Client: The most distinctive residue at this site is a phenylalanine on a strand of the target, a Staphylococcus peroxiredoxin. The target sequence is MIEHDFYVKTHWEGGRNATGQISADHLNHEFSIPSELNGRGVGTNPDELLISAASGCITISLAATLERARLTFSKLIVNSKGTASLKDGLFKMEKIVHEPFIYVKTPSQKEKIENKINRLIKISDQNCMVSNSLRHNVKILIYPQVILE

The starting minibinder, 92 residues long, is NELPTPEERKEFLEQAAERAKEVWKELKKNNPELASGIKDEEEAAFLVAKRVSLEGRPYSPEEIAEIARKIAEKKLERKEAGLDNPFPVRDQ

Predicted starting complex, target first:
Amino acid sequence: MIEHDFYVKTHWEGGRNATGQISADHLNHEFSIPSELNGRGVGTNPDELLISAASGCITISLAATLERARLTFSKLIVNSKGTASLKDGLFKMEKIVHEPFIYVKTPSQKEKIENKINRLIKISDQNCMVSNSLRHNVKILIYPQVILE
Amino acid sequence: NELPTPEERKEFLEQAAERAKEVWKELKKNNPELASGIKDEEEAAFLVAKRVSLEGRPYSPEEIAEIARKIAEKKLERKEAGLDNPFPVRDQ
């Protein structure tokens, strides 16, 4: 087994109405408790950070998978939705839905991608470390579309 | 010694969630503009229970009703300020 470490630091001073800082090699951002939960309502929050990690990971994996398959596309837009639950007194992210939109310029490009899309999505999800880490506890659903510009 | 057990926590969060559903249904009937910031009774229940969870103690039915109304007010404020808009590209 080969291992590698990633580091994140959070800093927080005060109670529910405080702001904090998340710091990593390539991330430096405020976070706080949302205002509807009686918090400061500034910066990001852990729920959208989790969804963001999943969304970014699947986007990168799909782009790489398309490139390795030599399938031409102009851009990717991935909309992602996380659904949280309260069950047996526990809050958790129940599922994350990704809706990738793969933009192409010609009908030939569209057909080539569509003919392989189920396999491309499966490979992308398998190559995504965040998806692999979440899959046993969070339902991950991916509904792609290929859009002719 | 002040921390609730996992079973106590489960019980008061479930009670808060159920009371929040009742309050939201009444709010939707009696003040639909205020209720419009919240999608449905499940969202109301979730947000109220989540806020109660952060407080870490059981709340009375009257206190839960007040929390539910305050959450609806905050959600409406955000909606009116345009801060709750989804991504405009897709409705899926």

Consultant: That is target F91, and the site also takes in the loop bearing target E36 and L37. Every structure and outcome here is computed rather than measured, and may be mistaken.

Client: In binder helix 3, S53 rests on target F91 and L54 on target L37. True or false: S53P/L54E is predicted to outperform the starting design.

Consultant: False, it underperforms. Both contacts vanish, as does binder E55's salt bridge to target R16, though binder R78 gains one to target E36. Proline probably disturbs the helix, and glutamate is a poor partner for leucine. The start remains our working design.

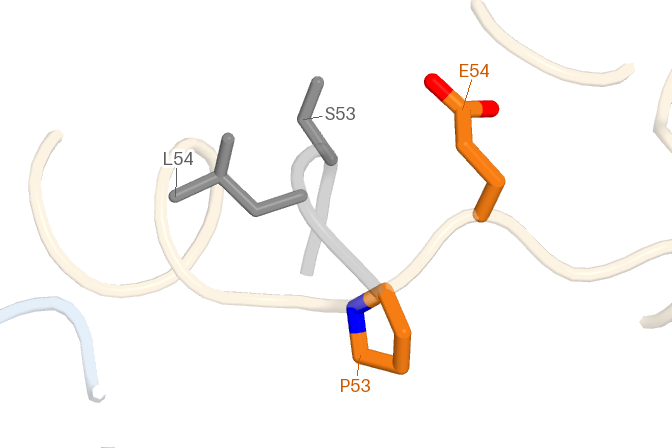
S53P/L54E with the old binder laid onto the new pose, old side chains gray and new ones orange, with no target residue (blue in the close-ups) near enough to draw. Dashes in these pictures mark polar contacts in a single prediction; the discussion ignores those that don't recur across predictions.

Client: Binder E14 sits near the like-charged target D88, and binder K50 lies against target L37 and F91. Is E14R/K50L a predicted upgrade?

Consultant: No, a downgrade. L50 keeps both partners, R14 finds no steady one, and binder K75 leaves target E36. Small gains elsewhere don't compensate, and the contacts offer no clear cause.

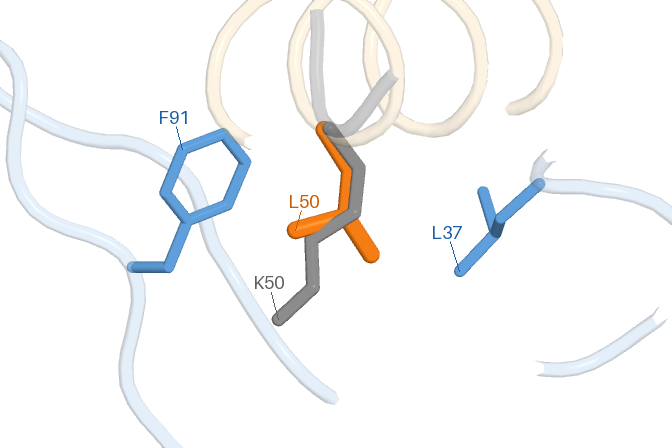
K50L beside target L37 and F91.

Client: Binder L13, in helix 1, covers target G89. Does pairing L13D with K50L weaken or strengthen the modelled association?

Consultant: It weakens it greatly, leaving no reliable pose. K50L does less harm in its other pairing, so I suspect the aspartate, which puts a charge where leucine meets the target's backbone.

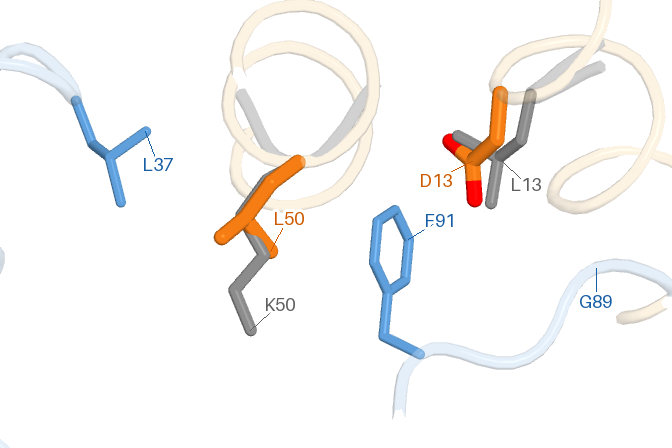
L13D/K50L with target L37, G89 and F91.

Client: In helix 3, binder F46 touches target A84, S85 and F91, and binder R51 touches target L37 and N38. True or false: F46Y/R51W should outperform the working design.

Consultant: True, it is predicted to, and becomes the working design. Y46 keeps the same partners, while W51 adds target E36. Binder L54 also reaches target R16 and I33, and binder R90 makes a backbone hydrogen bond with target E99. The broad tryptophan ring plausibly covers the loop better, but either mutation could contribute.

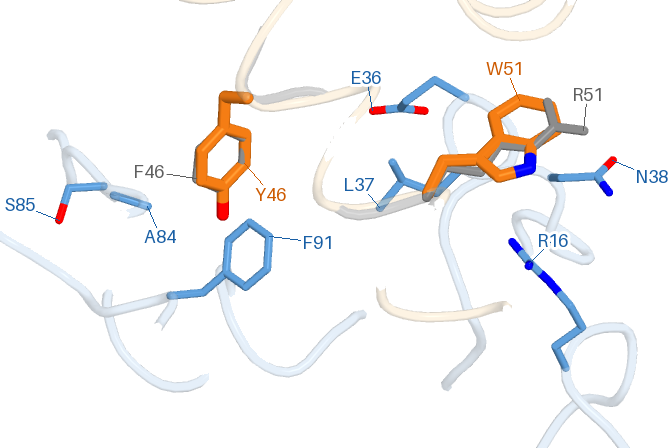
F46Y/R51W among target R16, E36, L37, N38, A84, S85 and F91.

Client: Binder E42, in helix 3, has no stable target contact, and binder I71, in helix 4, grazes target E36. Is E42N/I71V an upgrade?

Consultant: Yes, a predicted upgrade, and both carry forward. Their own contacts are unchanged, but binder R78 now forms a salt bridge with target E36, even as binder D84 brings a like charge close. A small shift of helix 4 might be responsible.

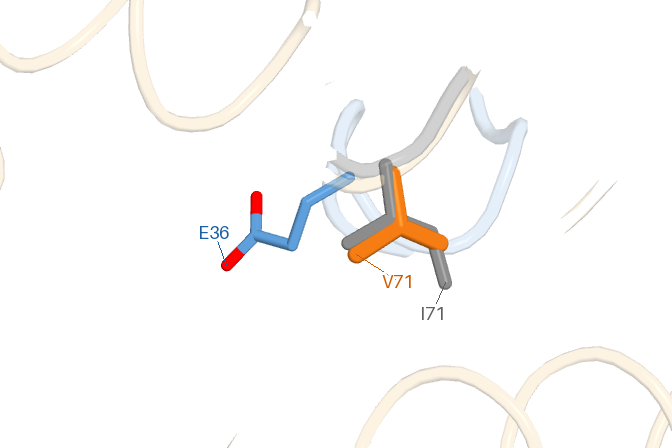
I71V near target E36.

Client: Back to binder L13, on target G89, and binder K50, on target L37 and F91. Does L13S/K50R weaken or strengthen association?

Consultant: The prediction is that it weakens it. R50 keeps its partners and adds a salt bridge to target D47, but S13 only brushes target L86 and F91, and binder K10 loses its salt bridge to target D88. Helix 1 may need leucine's nonpolar bulk to sit properly.

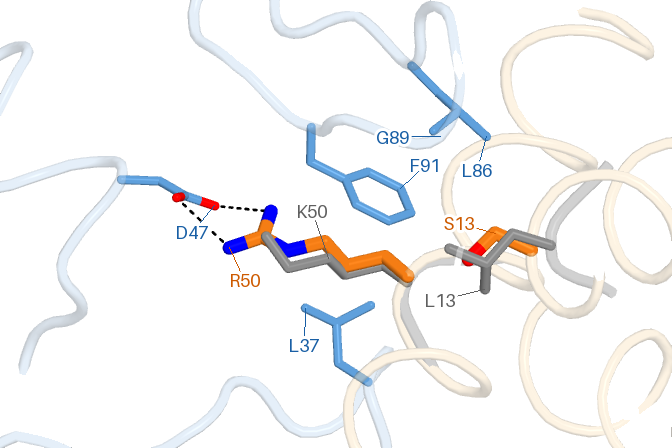
L13S/K50R with target L37, D47, L86, G89 and F91.

Client: Binder R9 in helix 1 and E80 in helix 4 make no lasting target contact. True or false: R9A/E80L is expected to outperform the working design.

Consultant: False, the two roughly tie, so we leave it. Neither new side chain engages the target, which probably explains it. Binder D84 moves away from target E36 without evident benefit.

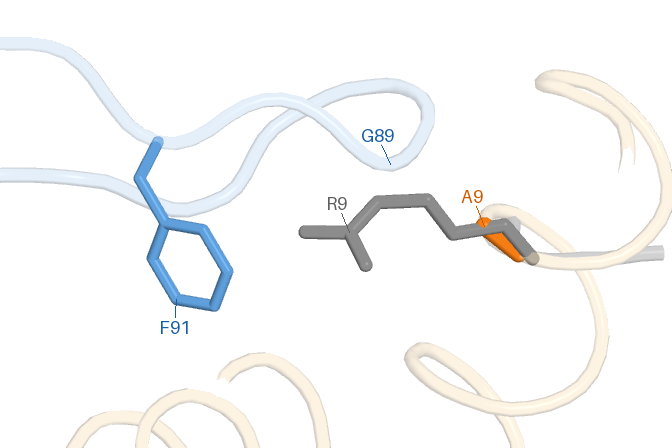
R9A with target G89 and F91.

Client: Binder I64, in helix 4, also lacks a steady target partner. Is R9A/I64L an upgrade?

Consultant: No, it's a predicted sideways move and isn't kept. Both positions stay off the interface, and binder K39 nears the like-charged target K81 at no apparent cost.

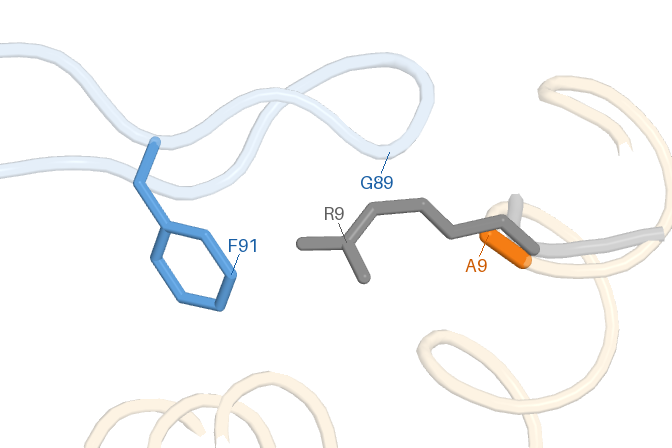
R9A in the R9A/I64L variant, with target G89 and F91.

Client: Binder A49, in helix 3, sits against target F91, and V89, in the binder's tail, touches target N79, S80, K81 and V97. Does A49K/V89Y weaken or strengthen association?

Consultant: It weakens it sharply in the prediction, and no trustworthy pose emerges. Both mutations put larger side chains into packed positions, so crowding at either is plausible.

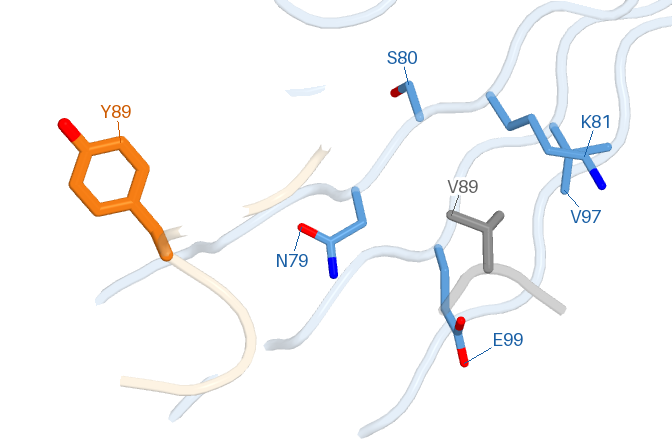
V89Y laid onto the earlier design's pose, with target N79, S80, K81, V97 and E99.

Client: In helix 4, binder K75 lies against target E36 and binder R78 forms a salt bridge with it. True or false: K75I/R78T should outperform the working design.

Consultant: False, it is predicted to underperform. I75 still touches target E36, but T78 merely skims target S35, and binder V89 loses target N79 and K81. Removing two positive charges beside a glutamate is the likely cost.

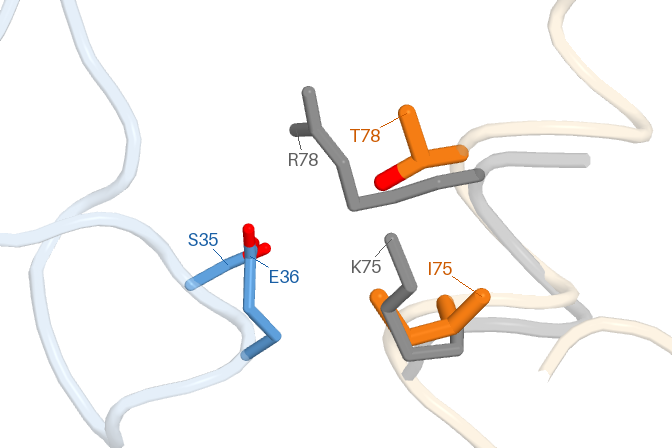
K75I/R78T by target S35 and E36.

Client: Binder Y46 contacts target A84, S85 and F91, while binder E55, in the same helix, packs and pairs charges with target R16. Is Y46F/E55P an upgrade?

Consultant: No, a computed downgrade. F46 keeps the same partners, but P55 loses the salt bridge and binder L54 slips off target L37, despite a new backbone hydrogen bond between binder W51 and target R16. That points to the proline, without isolating it.

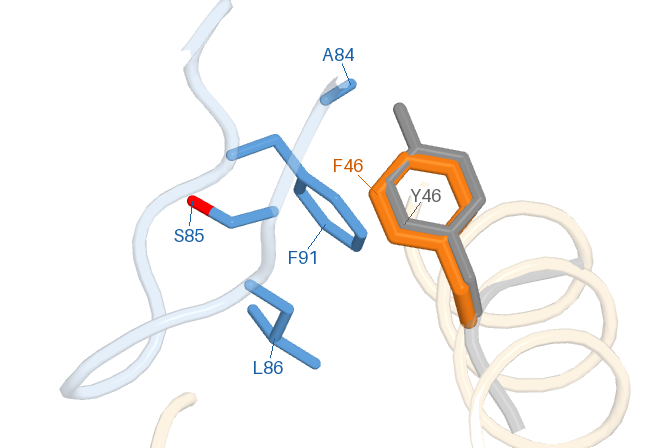
Y46F with target A84, S85, L86 and F91.

Client: Binder E14 is still near target D88, and binder S53 on target F91. Does E14D/S53A weaken or strengthen association?

Consultant: Neither, as modelled, so the working design stands. A53 still meets target F91, suggesting the serine hydroxyl is dispensable. D14 sits clear of target D88, but binder K10 loses its salt bridge there, so the effects may cancel.

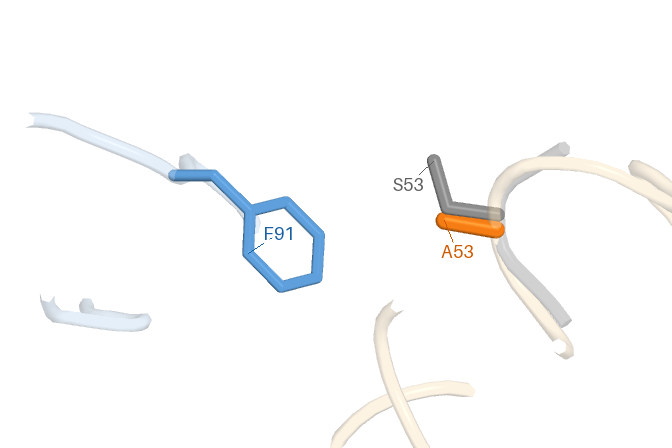
S53A against target F91.

Client: Binder K74, in helix 4, contacts target S35 and E36, and binder A49 contacts target F91. True or false: A49K/K74A is predicted to outperform the working design.

Consultant: False, it falls far short, with no dependable pose. A49K now appears in two such collapses, hinting that lysine doesn't fit against the ring, though losing K74 may matter too.

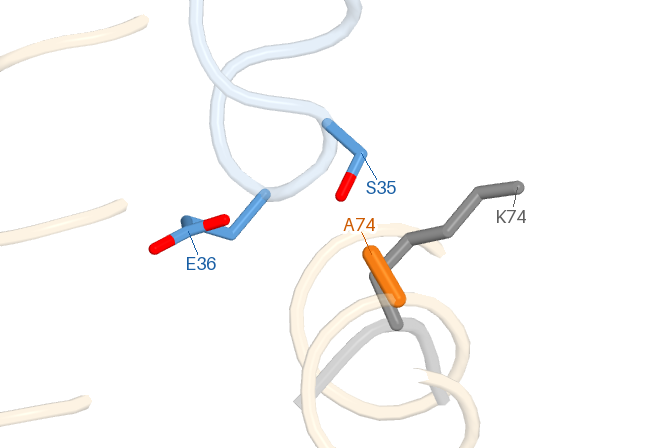
K74A near target S35 and E36.

Client: F87, in the binder's tail, touches target N79. Is A49W/F87Q, which again changes the alanine facing target F91, an upgrade?

Consultant: No, it's a large predicted downgrade, and the pose is again uncertain. Tryptophan suits an aromatic partner chemically, so the shared problem at binder position 49 is probably size. Each of these variants has a second mutation, however.

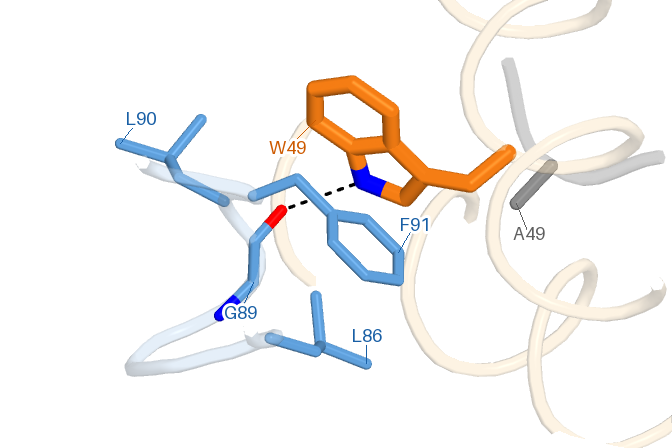
A49W among target L86, G89, L90 and F91.

Client: Neither binder I64 nor P86, in the tail, holds a target contact. Does I64L/P86K weaken or strengthen association?

Consultant: It is predicted to strengthen it, and both are kept. Neither new residue steadily touches the target, so contacts don't explain the gain. Since I64L ties when paired with R9A, P86K is the likelier contributor, perhaps by letting the tail settle differently.

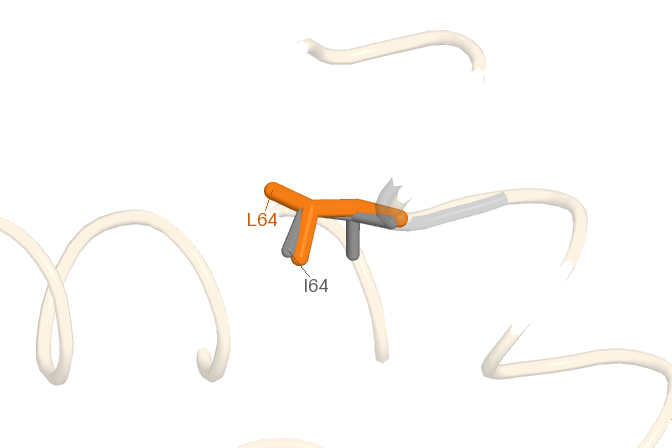
I64L, with no target residue close enough to draw.

Client: Which design is best overall?

Consultant: That one, combining E42N/F46Y/R51W/I64L/I71V/P86K. It has a confidently modelled interface and is predicted to bind far better than the start. Its sequence is NELPTPEERKEFLEQAAERAKEVWKELKKNNPELASGIKDENEAAYLVAKWVSLEGRPYSPEELAEIARKVAEKKLERKEAGLDNKFPVRDQ

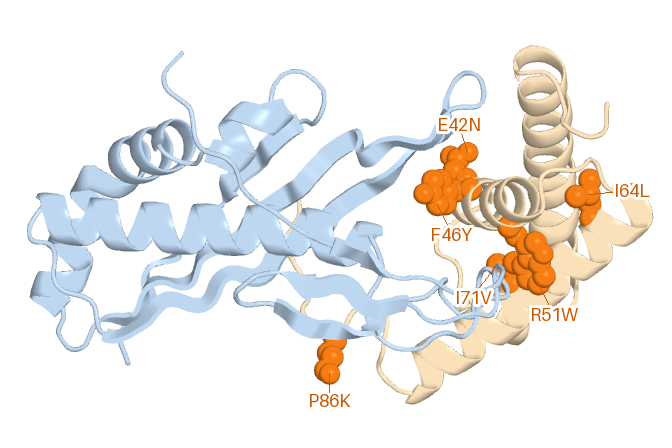
The final complex, target pale blue and binder pale orange, with side chains that differ from the start as orange spheres.

Client: So what does this target want from a binder?

Consultant: The predictions favor surrounding target F91 with an aromatic at binder 46, the long lysine at 50, and small residues at 49 and 53. Around target L37 they favor tryptophan at binder 51 and leucine at 54, and over target G89, leucine at binder 13.

Complementary charges ring that core: binder K74, K75 and R78 at target E36, binder E55 at target R16, and binder K10 at target D88. The tail lies along the target's strands, with binder F87 and V89 packing there, binder R90 pairing with target E99, and binder D91 with target K81 and K95.

The predictions disfavor bulk at binder 49, polar residues at 13, proline at 53 or 55, and removing the positive charges facing target E36. All the mutations come in pairs, so these single-position preferences remain inferences.